Review of a minibinder against lysine N-acyltransferase MbtK

The starting design was a 76-residue helical minibinder directed at the lysine N-acyltransferase MbtK from Actinomycetes.

Target sequence: MNRPETSSDKDPGKDNTPGKNGTFTVRPLDPASDAELVHGWVTHPKAAFWLMGGAQLQDVEREYRDIAAHPHHDAFIGLHDGEPAFLIERYDPTEVELKGLYEAEPGDIGMHFLVAPTDTPVHGFTRAVITAVMDFLFADPSVRRVVVEPDVTNSAVQALNKAVGFEVLREIAKPEKDALLSACTREQFEAATGGTDR

Starting design: MEEYVGFFMSEALRRLGIDMPLSARRAFVKKFRRAFSVLLDEFERENGKDYSREELREYFDRNFDRYESRFRAAFE

Predicted complex (target, then binder):
């Protein structure tokens, strides 16, 4: 790419900068060095919808090694002010997880995210995290629409998704859950959150 | 139920000696939920609905043999 993208010349940088909620960065998940951290997150009772409760450490490491080796699936660690704070999974929905379950469009990308469980929740933090996740996914210009499939019983995540621009497509039945398939275009995300710089 | 299913599915697989990757377990969640609900219903009839996960875990451990066939069938 010979021409770097810049949007700083037209927006004041107030709500478009990470300063209000701190700084968010993303790095690839390293299965060996991150397994213990991720194990603590995914087995926590507050992460029950992740469906890895009771998992052993070696099961978690194996899972994320398999994801890292897969050509259509990726996992990342999100950092808040330099500290690990959330987990992102990104997948090609035409190849894995949603294959054959909906009519995929060019530029679709699938996503799951998990905020590190905490006894001291901060209001608005999870919204800041999903906003950072969406910014990360849309930084790839080939991504036009993000798809998610939360459990139909997970009303908190459904409300969060709506707040950042997701619209429900339909319910789908999966072996592990009934899911509320939802999608958010780049344009819908921008309209709901006021821009791409977060 | 959601807060228990993943945990007790992992425990059942361990006791049955089934080495199943986490991604593969998702295919059996609904079947295991049905099998586990039999145990949970019996536990709650005997103990009421005001219990900790540890109390349920102790019942699961003590009574696993009674439900072993149901749990094994859920993974087949």
């Amino acid at each position: 790419m010979n021409r770097p993208e810049t949007s700083s010349d037209k927006d004041p940088g107030k709500d478009n900068t990470p300063g209000k909620n701190g700084t968010f960065t993303v790095r690839p998940l390293d299965p060996a060095s991150d397994a213990e951290l991720v194990h603590g997150w995914v087995t926590h009772p507050k992460a029950a919808f992740w469906l890895m409760g009771g998992a052993q450490l070696q099961d978690v490491e194996r899972e994320y090694r398999d994801i890292a080796a897969h050509p259509h699936h990726d996992a990342f660690i999100g950092l808040h002010d330099g500290e690990p704070a959330f987990l992102i999974e990104r997948y090609d929905p035409t190849e894995v997880e949603l294959k054959g379950l909906y009519e995929a469009e060019p530029g679709d990308i699938g996503m799951h995210f998990l905020v590190a469980p905490t006894d001291t929740p901060v209001h608005g933090f999870t919204r800041a995290v999903i906003t950072a996740v969406m910014d990360f996914l849309f930084a790839d210009p080939s991504v036009r629409r993000v798809v998610v499939e939360p459990d139909v019983t997970n009303s908190a995540v459904q409300a969060l998704n709506k707040a950042v621009g997701f619209e429900v497509l339909r319910e789908i039945a999966k072996p592990e859950k009934d899911a509320l398939l939802s999608a958010c275009t780049r344009e819908q995300f921008e309209a709901a959150t006021g821009g791409t710089d977060r | 139920m959601e807060e228990y299913v993943g945990f007790f599915m992992s425990e059942a697989l361990r006791r049955l000696g089934i080495d199943m990757p986490l991604s593969a377990r998702r295919a059996f969640v609904k079947k295991f939920r049905r099998a586990f609900s039999v145990l949970l219903d019996e536990f709650e009839r005997e103990n009421g609905k005001d219990y900790s996960r540890e109390e349920l875990r102790e019942y699961f451990d003590r009574n696993f043999d009674r439900y072993e066939s149901r749990f094994r069938a859920a993974f087949e």

All structures and outcomes described here were computed, and none was measured in an experiment.

The binder met the target through its first two helices and the loop between them. On helix 1, Phe7, Ser10 and Arg14 lay along the target loop from Gly53 to Gln56 and hydrogen-bonded to its backbone, while Glu2 sat near the target's Asp151. The binder's Asp19, in the connecting loop, formed a salt bridge with the target's Arg62. On helix 2, Leu22, Ser23 and Arg25 engaged the target surface around Asp59 and Glu63, and Arg26, Val29 and Lys30 reached the target segment from Lys174 to Asp178.

Each design below was made from the best one so far, called the template, and compared with it. Mutations always refer to the binder.

Design 1. The predicted affinity of the E2I variant came out ahead of the starting design. Glu2, at the beginning of helix 1, had placed a negative charge close to the target's Asp151. Ile2 removed that pairing and packed against the target's Ala48 and Phe49. The gain probably reflected both relief from repulsion and a better match to a nonpolar patch. This design became the template.

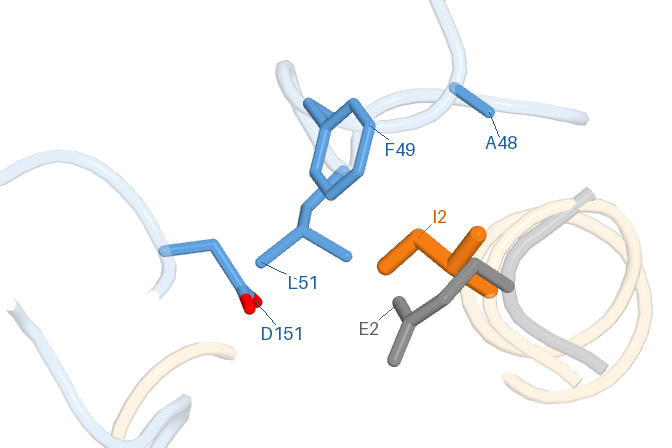
E2I beside the target's Ala48, Phe49, Leu51 and Asp151, with the old side chain in gray, the new one in orange and target residues in blue. These views use one predicted model apiece and draw its polar contacts as dashes; some don't hold up in repeat predictions, and the text doesn't count them.

Design 2. With M20A in place, the binder was predicted to bind far worse than the template. Met20, in the connecting loop, had only grazed the target's Arg62, yet the variant could not be placed on the target with confidence. So slight a contact did not explain the loss. The methionine may have supported the binder's own structure, holding the loop and the start of helix 2 in position.

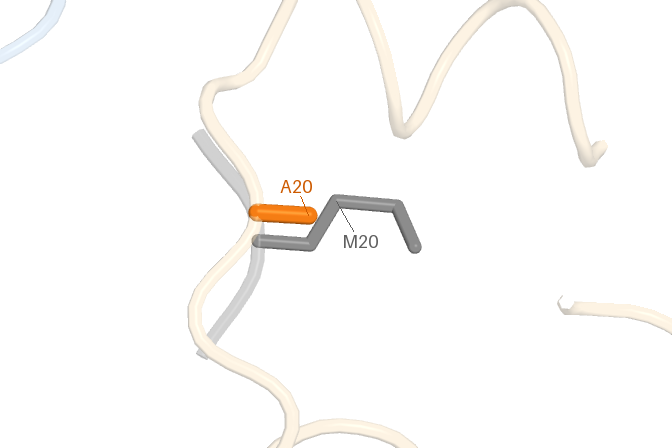
M20A, with no target residue close enough to be drawn.

Design 3. Under S23H+A27W, the modelled affinity moved downward. Both positions lay on helix 2. His23 kept the backbone hydrogen bond that Ser23 had made to the target's Glu63, and added another hydrogen bond and packing with that residue. Trp27 rested on the target's Pro175, which Ala27 had hardly reached. However, the binder's Lys30 lost its backbone hydrogen bond with Pro175. The added bulk may have shifted the helix, though neither mutation could be blamed individually.

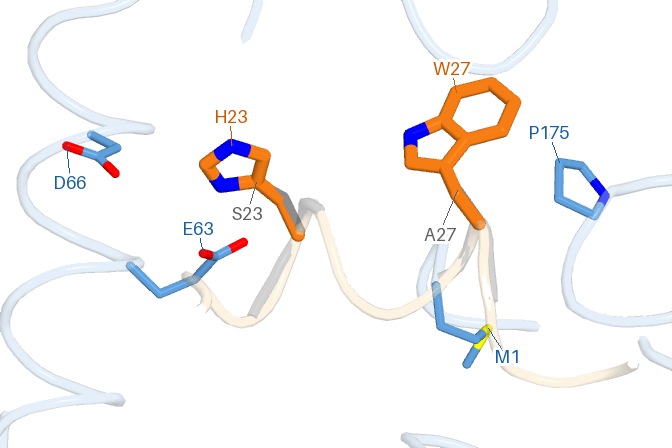
S23H+A27W, shown with the target's Met1, Glu63, Asp66 and Pro175.

Design 4. With S23Q+K30D, the predicted hold on the target loosened sharply, and no reliable binding arrangement emerged. In the template, Ser23 had bonded through its backbone to the target's Glu63. Lys30 had hydrogen-bonded to the backbone of the target's Lys174 and Pro175, packed along Pro175, Glu176 and Lys177, and formed a salt bridge with Asp178. A short, acidic aspartate was likely a poor fit for this extended, acidic site, but Gln23 could also have contributed.

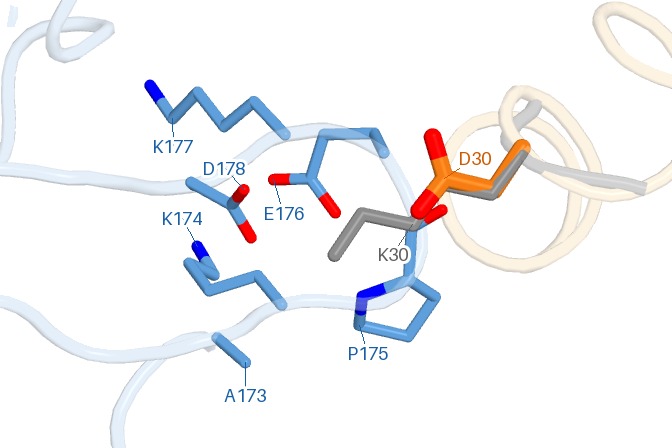
K30D, with the variant laid onto the earlier design's pose, beside the target's Ala173 through Asp178.

Design 5. The V5L variant underperformed the template in predicted binding. Val5, on helix 1, had lightly touched the target's Leu51, whereas the longer Leu5 made no consistent contact with the target. A salt bridge appeared between the binder's Arg26 and the target's Glu97, but did not offset the change. Leucine's shape may have suited the local packing less well, although the contacts gave little explanation.

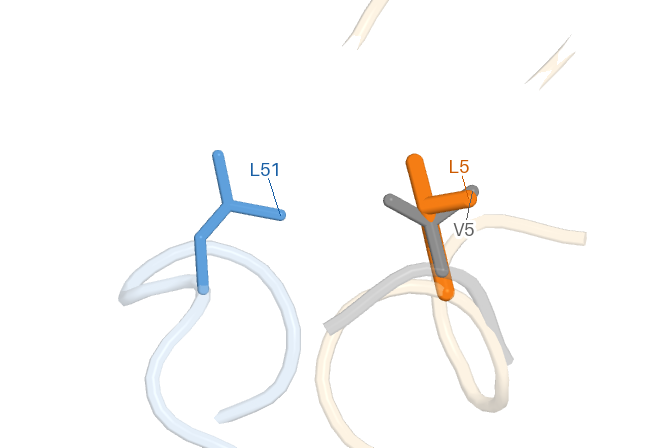
V5L next to the target's Leu51.

Design 6. E11A+R26K was expected to strengthen the complex. Position 11, on helix 1, had no lasting target contact as either glutamate or alanine. On helix 2, Lys26 packed against the target's Glu176 as Arg26 had, keeping a positive charge beside an acidic residue. The contacts therefore did not account for the gain. Alanine may have stabilized the helix, or the slimmer lysine may have fitted better, but the effects were not separated. Both mutations were carried into the new template.

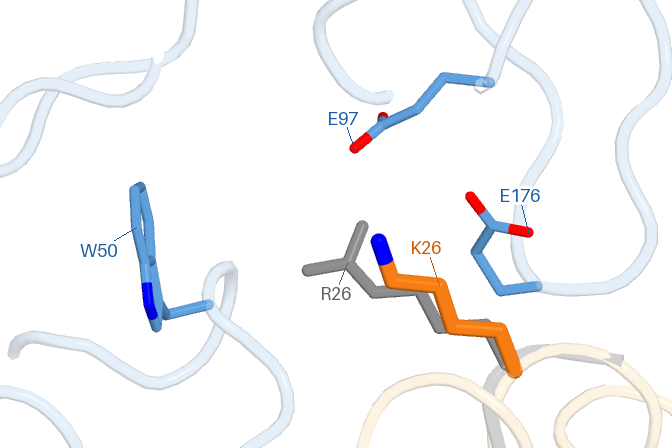
R26K, shown with the target's Trp50, Glu97 and Glu176.

Design 7. Set against the template, the predicted affinity of R62E came out about even. This was the binder's own Arg62, on helix 3, and neither it nor the glutamate engaged the target. A charge reversal this far from the interface apparently mattered little. The template was retained.

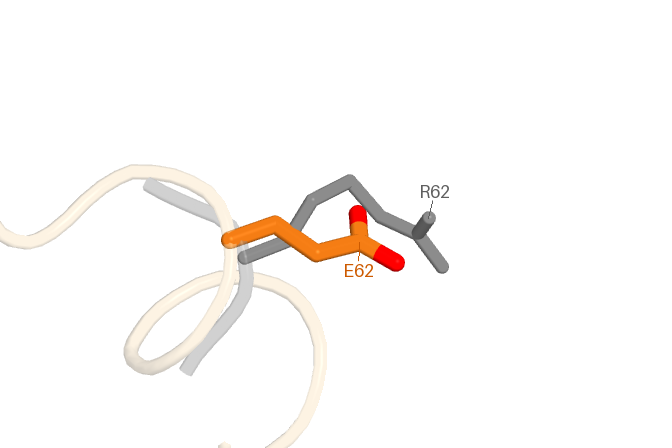
R62E on the binder, with no target residue near enough to appear.

Design 8. With S23L in place, the binder was modelled as binding worse. Leu23 preserved the backbone hydrogen bond to the target's Glu63 and gained nothing through its side chain. Together with the histidine and glutamine designs, each of which carried a second mutation, this suggested that a small residue suited the start of helix 2 beside the target's carboxylate.

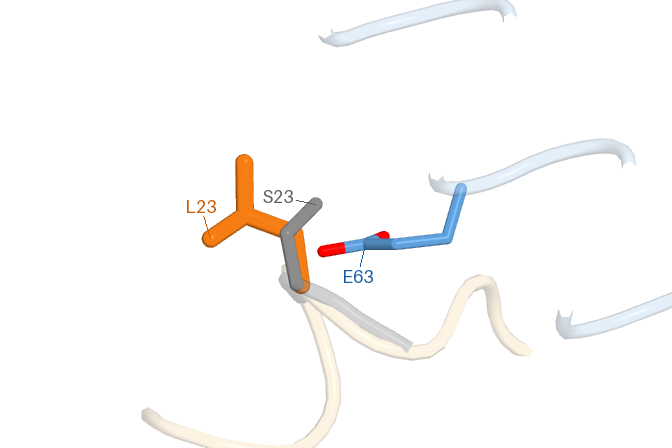
S23L beside the target's Glu63.

Design 9. Under K30Q, the computed affinity fell. Gln30 retained only packing against the target's Glu176. It lost the lysine's salt bridge to Asp178, its hydrogen bonds to the backbone of Lys174 and Pro175, and its packing on Pro175 and Lys177. Even a neutral, fairly long replacement was thus insufficient, which suggested that the site rewarded lysine's reach and positive charge, consistent with the earlier aspartate design.

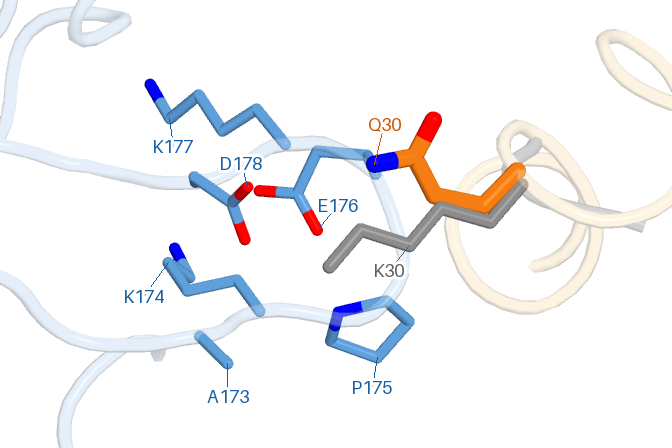
K30Q against the target segment from Ala173 to Asp178.

Design 10. With V5A, the binder's predicted grip on the target slackened. Ala5 gave up the valine's light contact with the target's Leu51. Nearby, the binder's Glu3 came to rest on the target's Ala48, while Ile2 lost its packing on Phe49. Since both a larger and a smaller side chain had fared worse, valine may have had the size and branching needed to seat this end of helix 1.

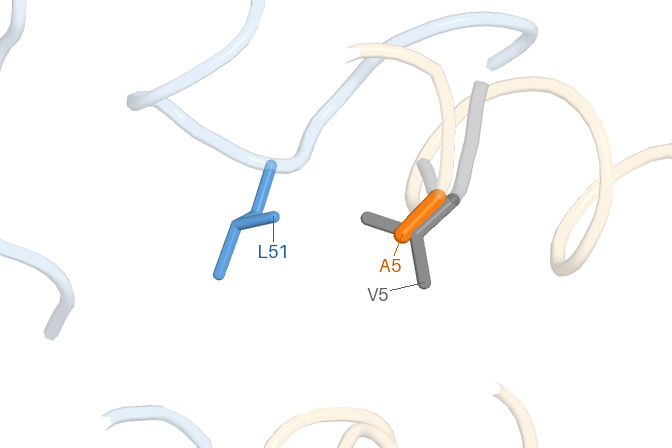
V5A next to the target's Leu51.

Design 11. The I2M variant fell short of the template in modelled binding. Met2 packed on the target's Phe49, just as Ile2 did in the template, so the contacts did not distinguish them. Nonpolar character alone was evidently not the whole benefit at this position. The compact, branched isoleucine may have fitted the patch better than a flexible methionine.

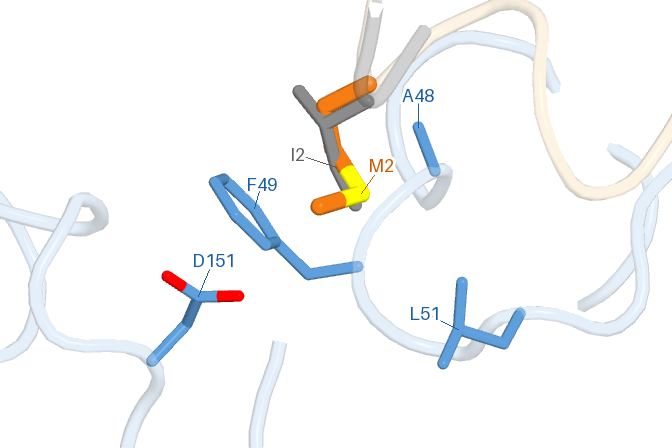
I2M, shown with the target's Ala48, Phe49, Leu51 and Asp151.

Design 12. L22T was expected to weaken the complex severely. Leu22, at the start of helix 2, had nestled among the target's Met52, Ala55, Asp59, Val60 and Glu63. With threonine there, the binder no longer had a dependable predicted position on the target. A shorter, polar side chain probably could not fill this largely hydrophobic recess, which pointed to Leu22 as a principal anchor.

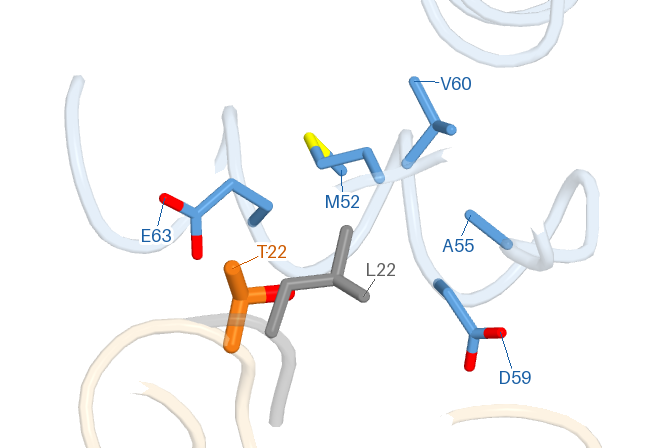
L22T among the target's Met52, Ala55, Asp59, Val60 and Glu63.

Design 13. The predicted affinity of R14E was roughly level with the template. Arg14, on helix 1, had hydrogen-bonded to the backbone of the target's Gly54 and packed on Gln56. Glu14 merely brushed Gln56, while the binder's Ile2 regained contact with the target's Ala48. The arginine's interactions seemed dispensable, perhaps because they were exposed to water or were offset by that extra packing. The mutation was not carried forward.

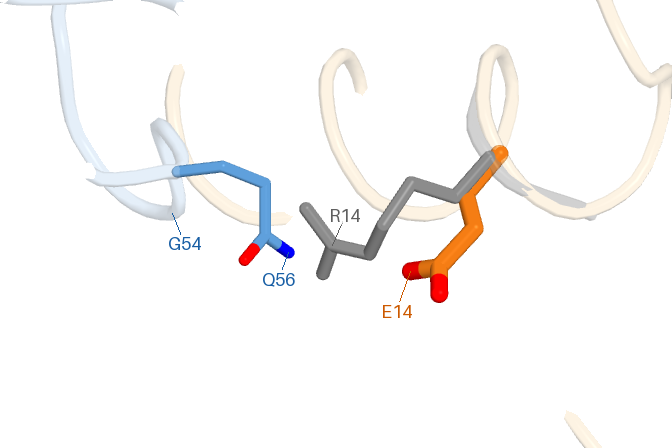
R14E beside the target's Gly54 and Gln56.

Design 14. With G6A in place, the binder was predicted to bind the target better. Gly6, on helix 1, had scarcely touched the target's Leu51 and Gly53. Ala6 packed against both, and the binder's Ile2 gained packing on the target's Ala48. The added methyl group probably filled a small gap, and alanine also favors a helix more than glycine does. This design became the template.

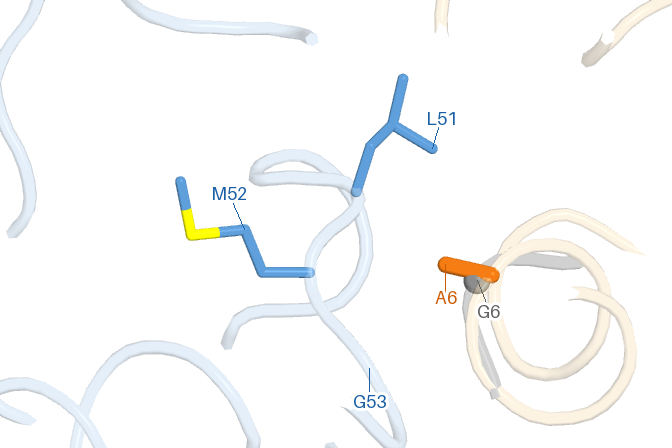
G6A against the target's Leu51, Met52 and Gly53.

Design 15. Under D19K, the modelled affinity dropped steeply. Asp19 had formed a salt bridge with the target's Arg62, despite lying close to the like-charged Asp59. Lys19 kept no stable target contact. The binder's Ile2 also lost its packing on the target's Ala48, as did Arg14 on Gln56. Attraction to Arg62 had apparently outweighed repulsion from Asp59, and reversing the charge may have unsettled helix 1 as well as the loop.

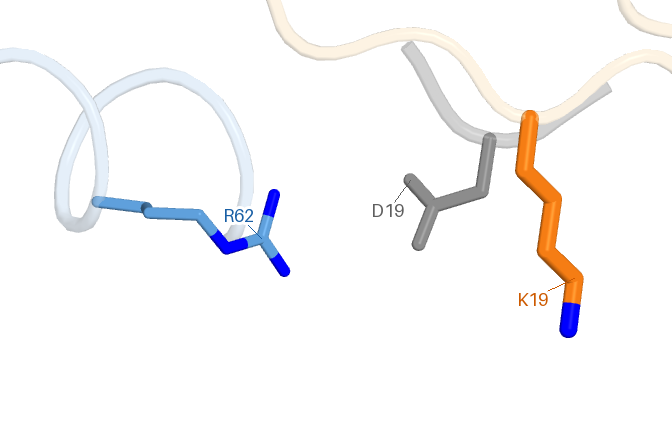
D19K near the target's Arg62.

Design 16. With A27M, the predicted hold on the target was essentially unchanged. Met27 packed on the target's Pro175, where Ala27 had made only a glancing contact. As with the earlier tryptophan design, covering this proline brought no net gain, possibly because it lay at the rim of the interface. The template kept Ala27.

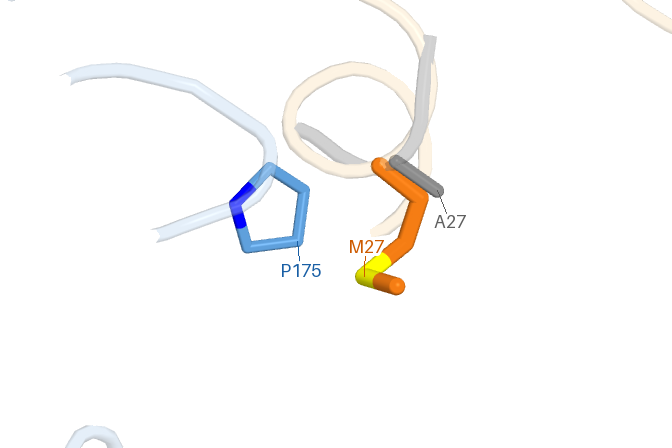
A27M beside the target's Pro175.

Design 17. The V29L variant did less well than the template in predicted binding. Val29, on helix 2, had packed against the target's Glu176. Leu29 kept that contact and also reached the target's Leu51, but on helix 1, Ile2 lost the target's Ala48 and Ala6 lost Gly53. The longer side chain may have crowded the space around Leu51 and nudged helix 1 away.

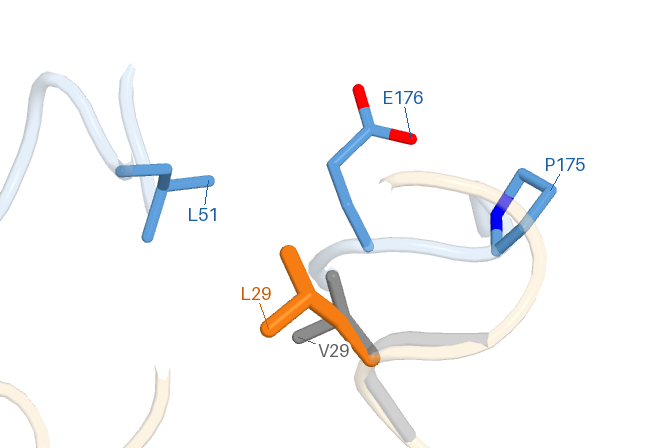
V29L, shown with the target's Leu51, Pro175 and Glu176.

The best design overall was design 14, carrying E2I+G6A+E11A+R26K. It was predicted to bind far better than the starting design, with a confidently modelled interface. In that final model, its Lys26 also formed a salt bridge with the target's Glu97 and packed on Met1.

Final design: MIEYVAFFMSAALRRLGIDMPLSARKAFVKKFRRAFSVLLDEFERENGKDYSREELREYFDRNFDRYESRFRAAFE

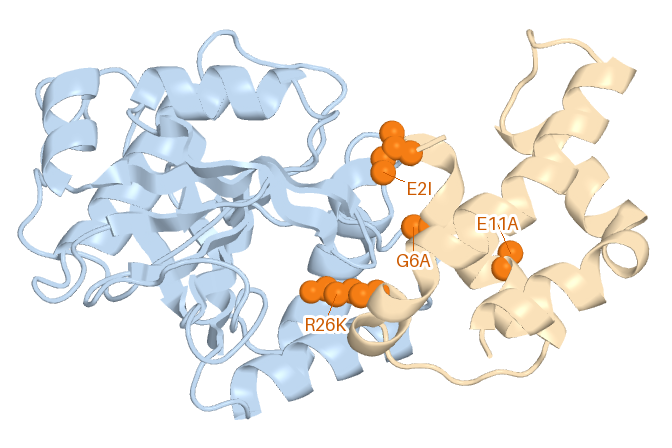
The whole final complex, with the target in pale blue, the binder in pale orange and side chains that differ from the start as orange spheres.

For this target, the predictions favored a hydrophobic anchor supported by well-placed charges. On the binder, Leu22 filled the recess around the target's Met52, Ala55 and Val60, an acidic residue at position 19 paired with the target's Arg62, and a long, positive side chain at position 30 reached Asp178 and the neighboring backbone. Met20 was also favored despite its minimal contact. Along helix 1, the preference was for closely fitted nonpolar residues: Ile2 against the target's Ala48 and Phe49, Val5 near Leu51, and Ala6 against Leu51 and Gly53. Ala11 and Lys26 were supported only as a pair, while binder positions 14, 27 and 62 tolerated the single changes tried.

The predictions argued against an acidic residue at position 2, a positive charge at 19, shrinking the side chains at 20 or 22, removing the lysine at 30, and enlarging those at 5, 23 or 29. Added contacts were not enough in themselves, particularly when they came at the expense of existing ones.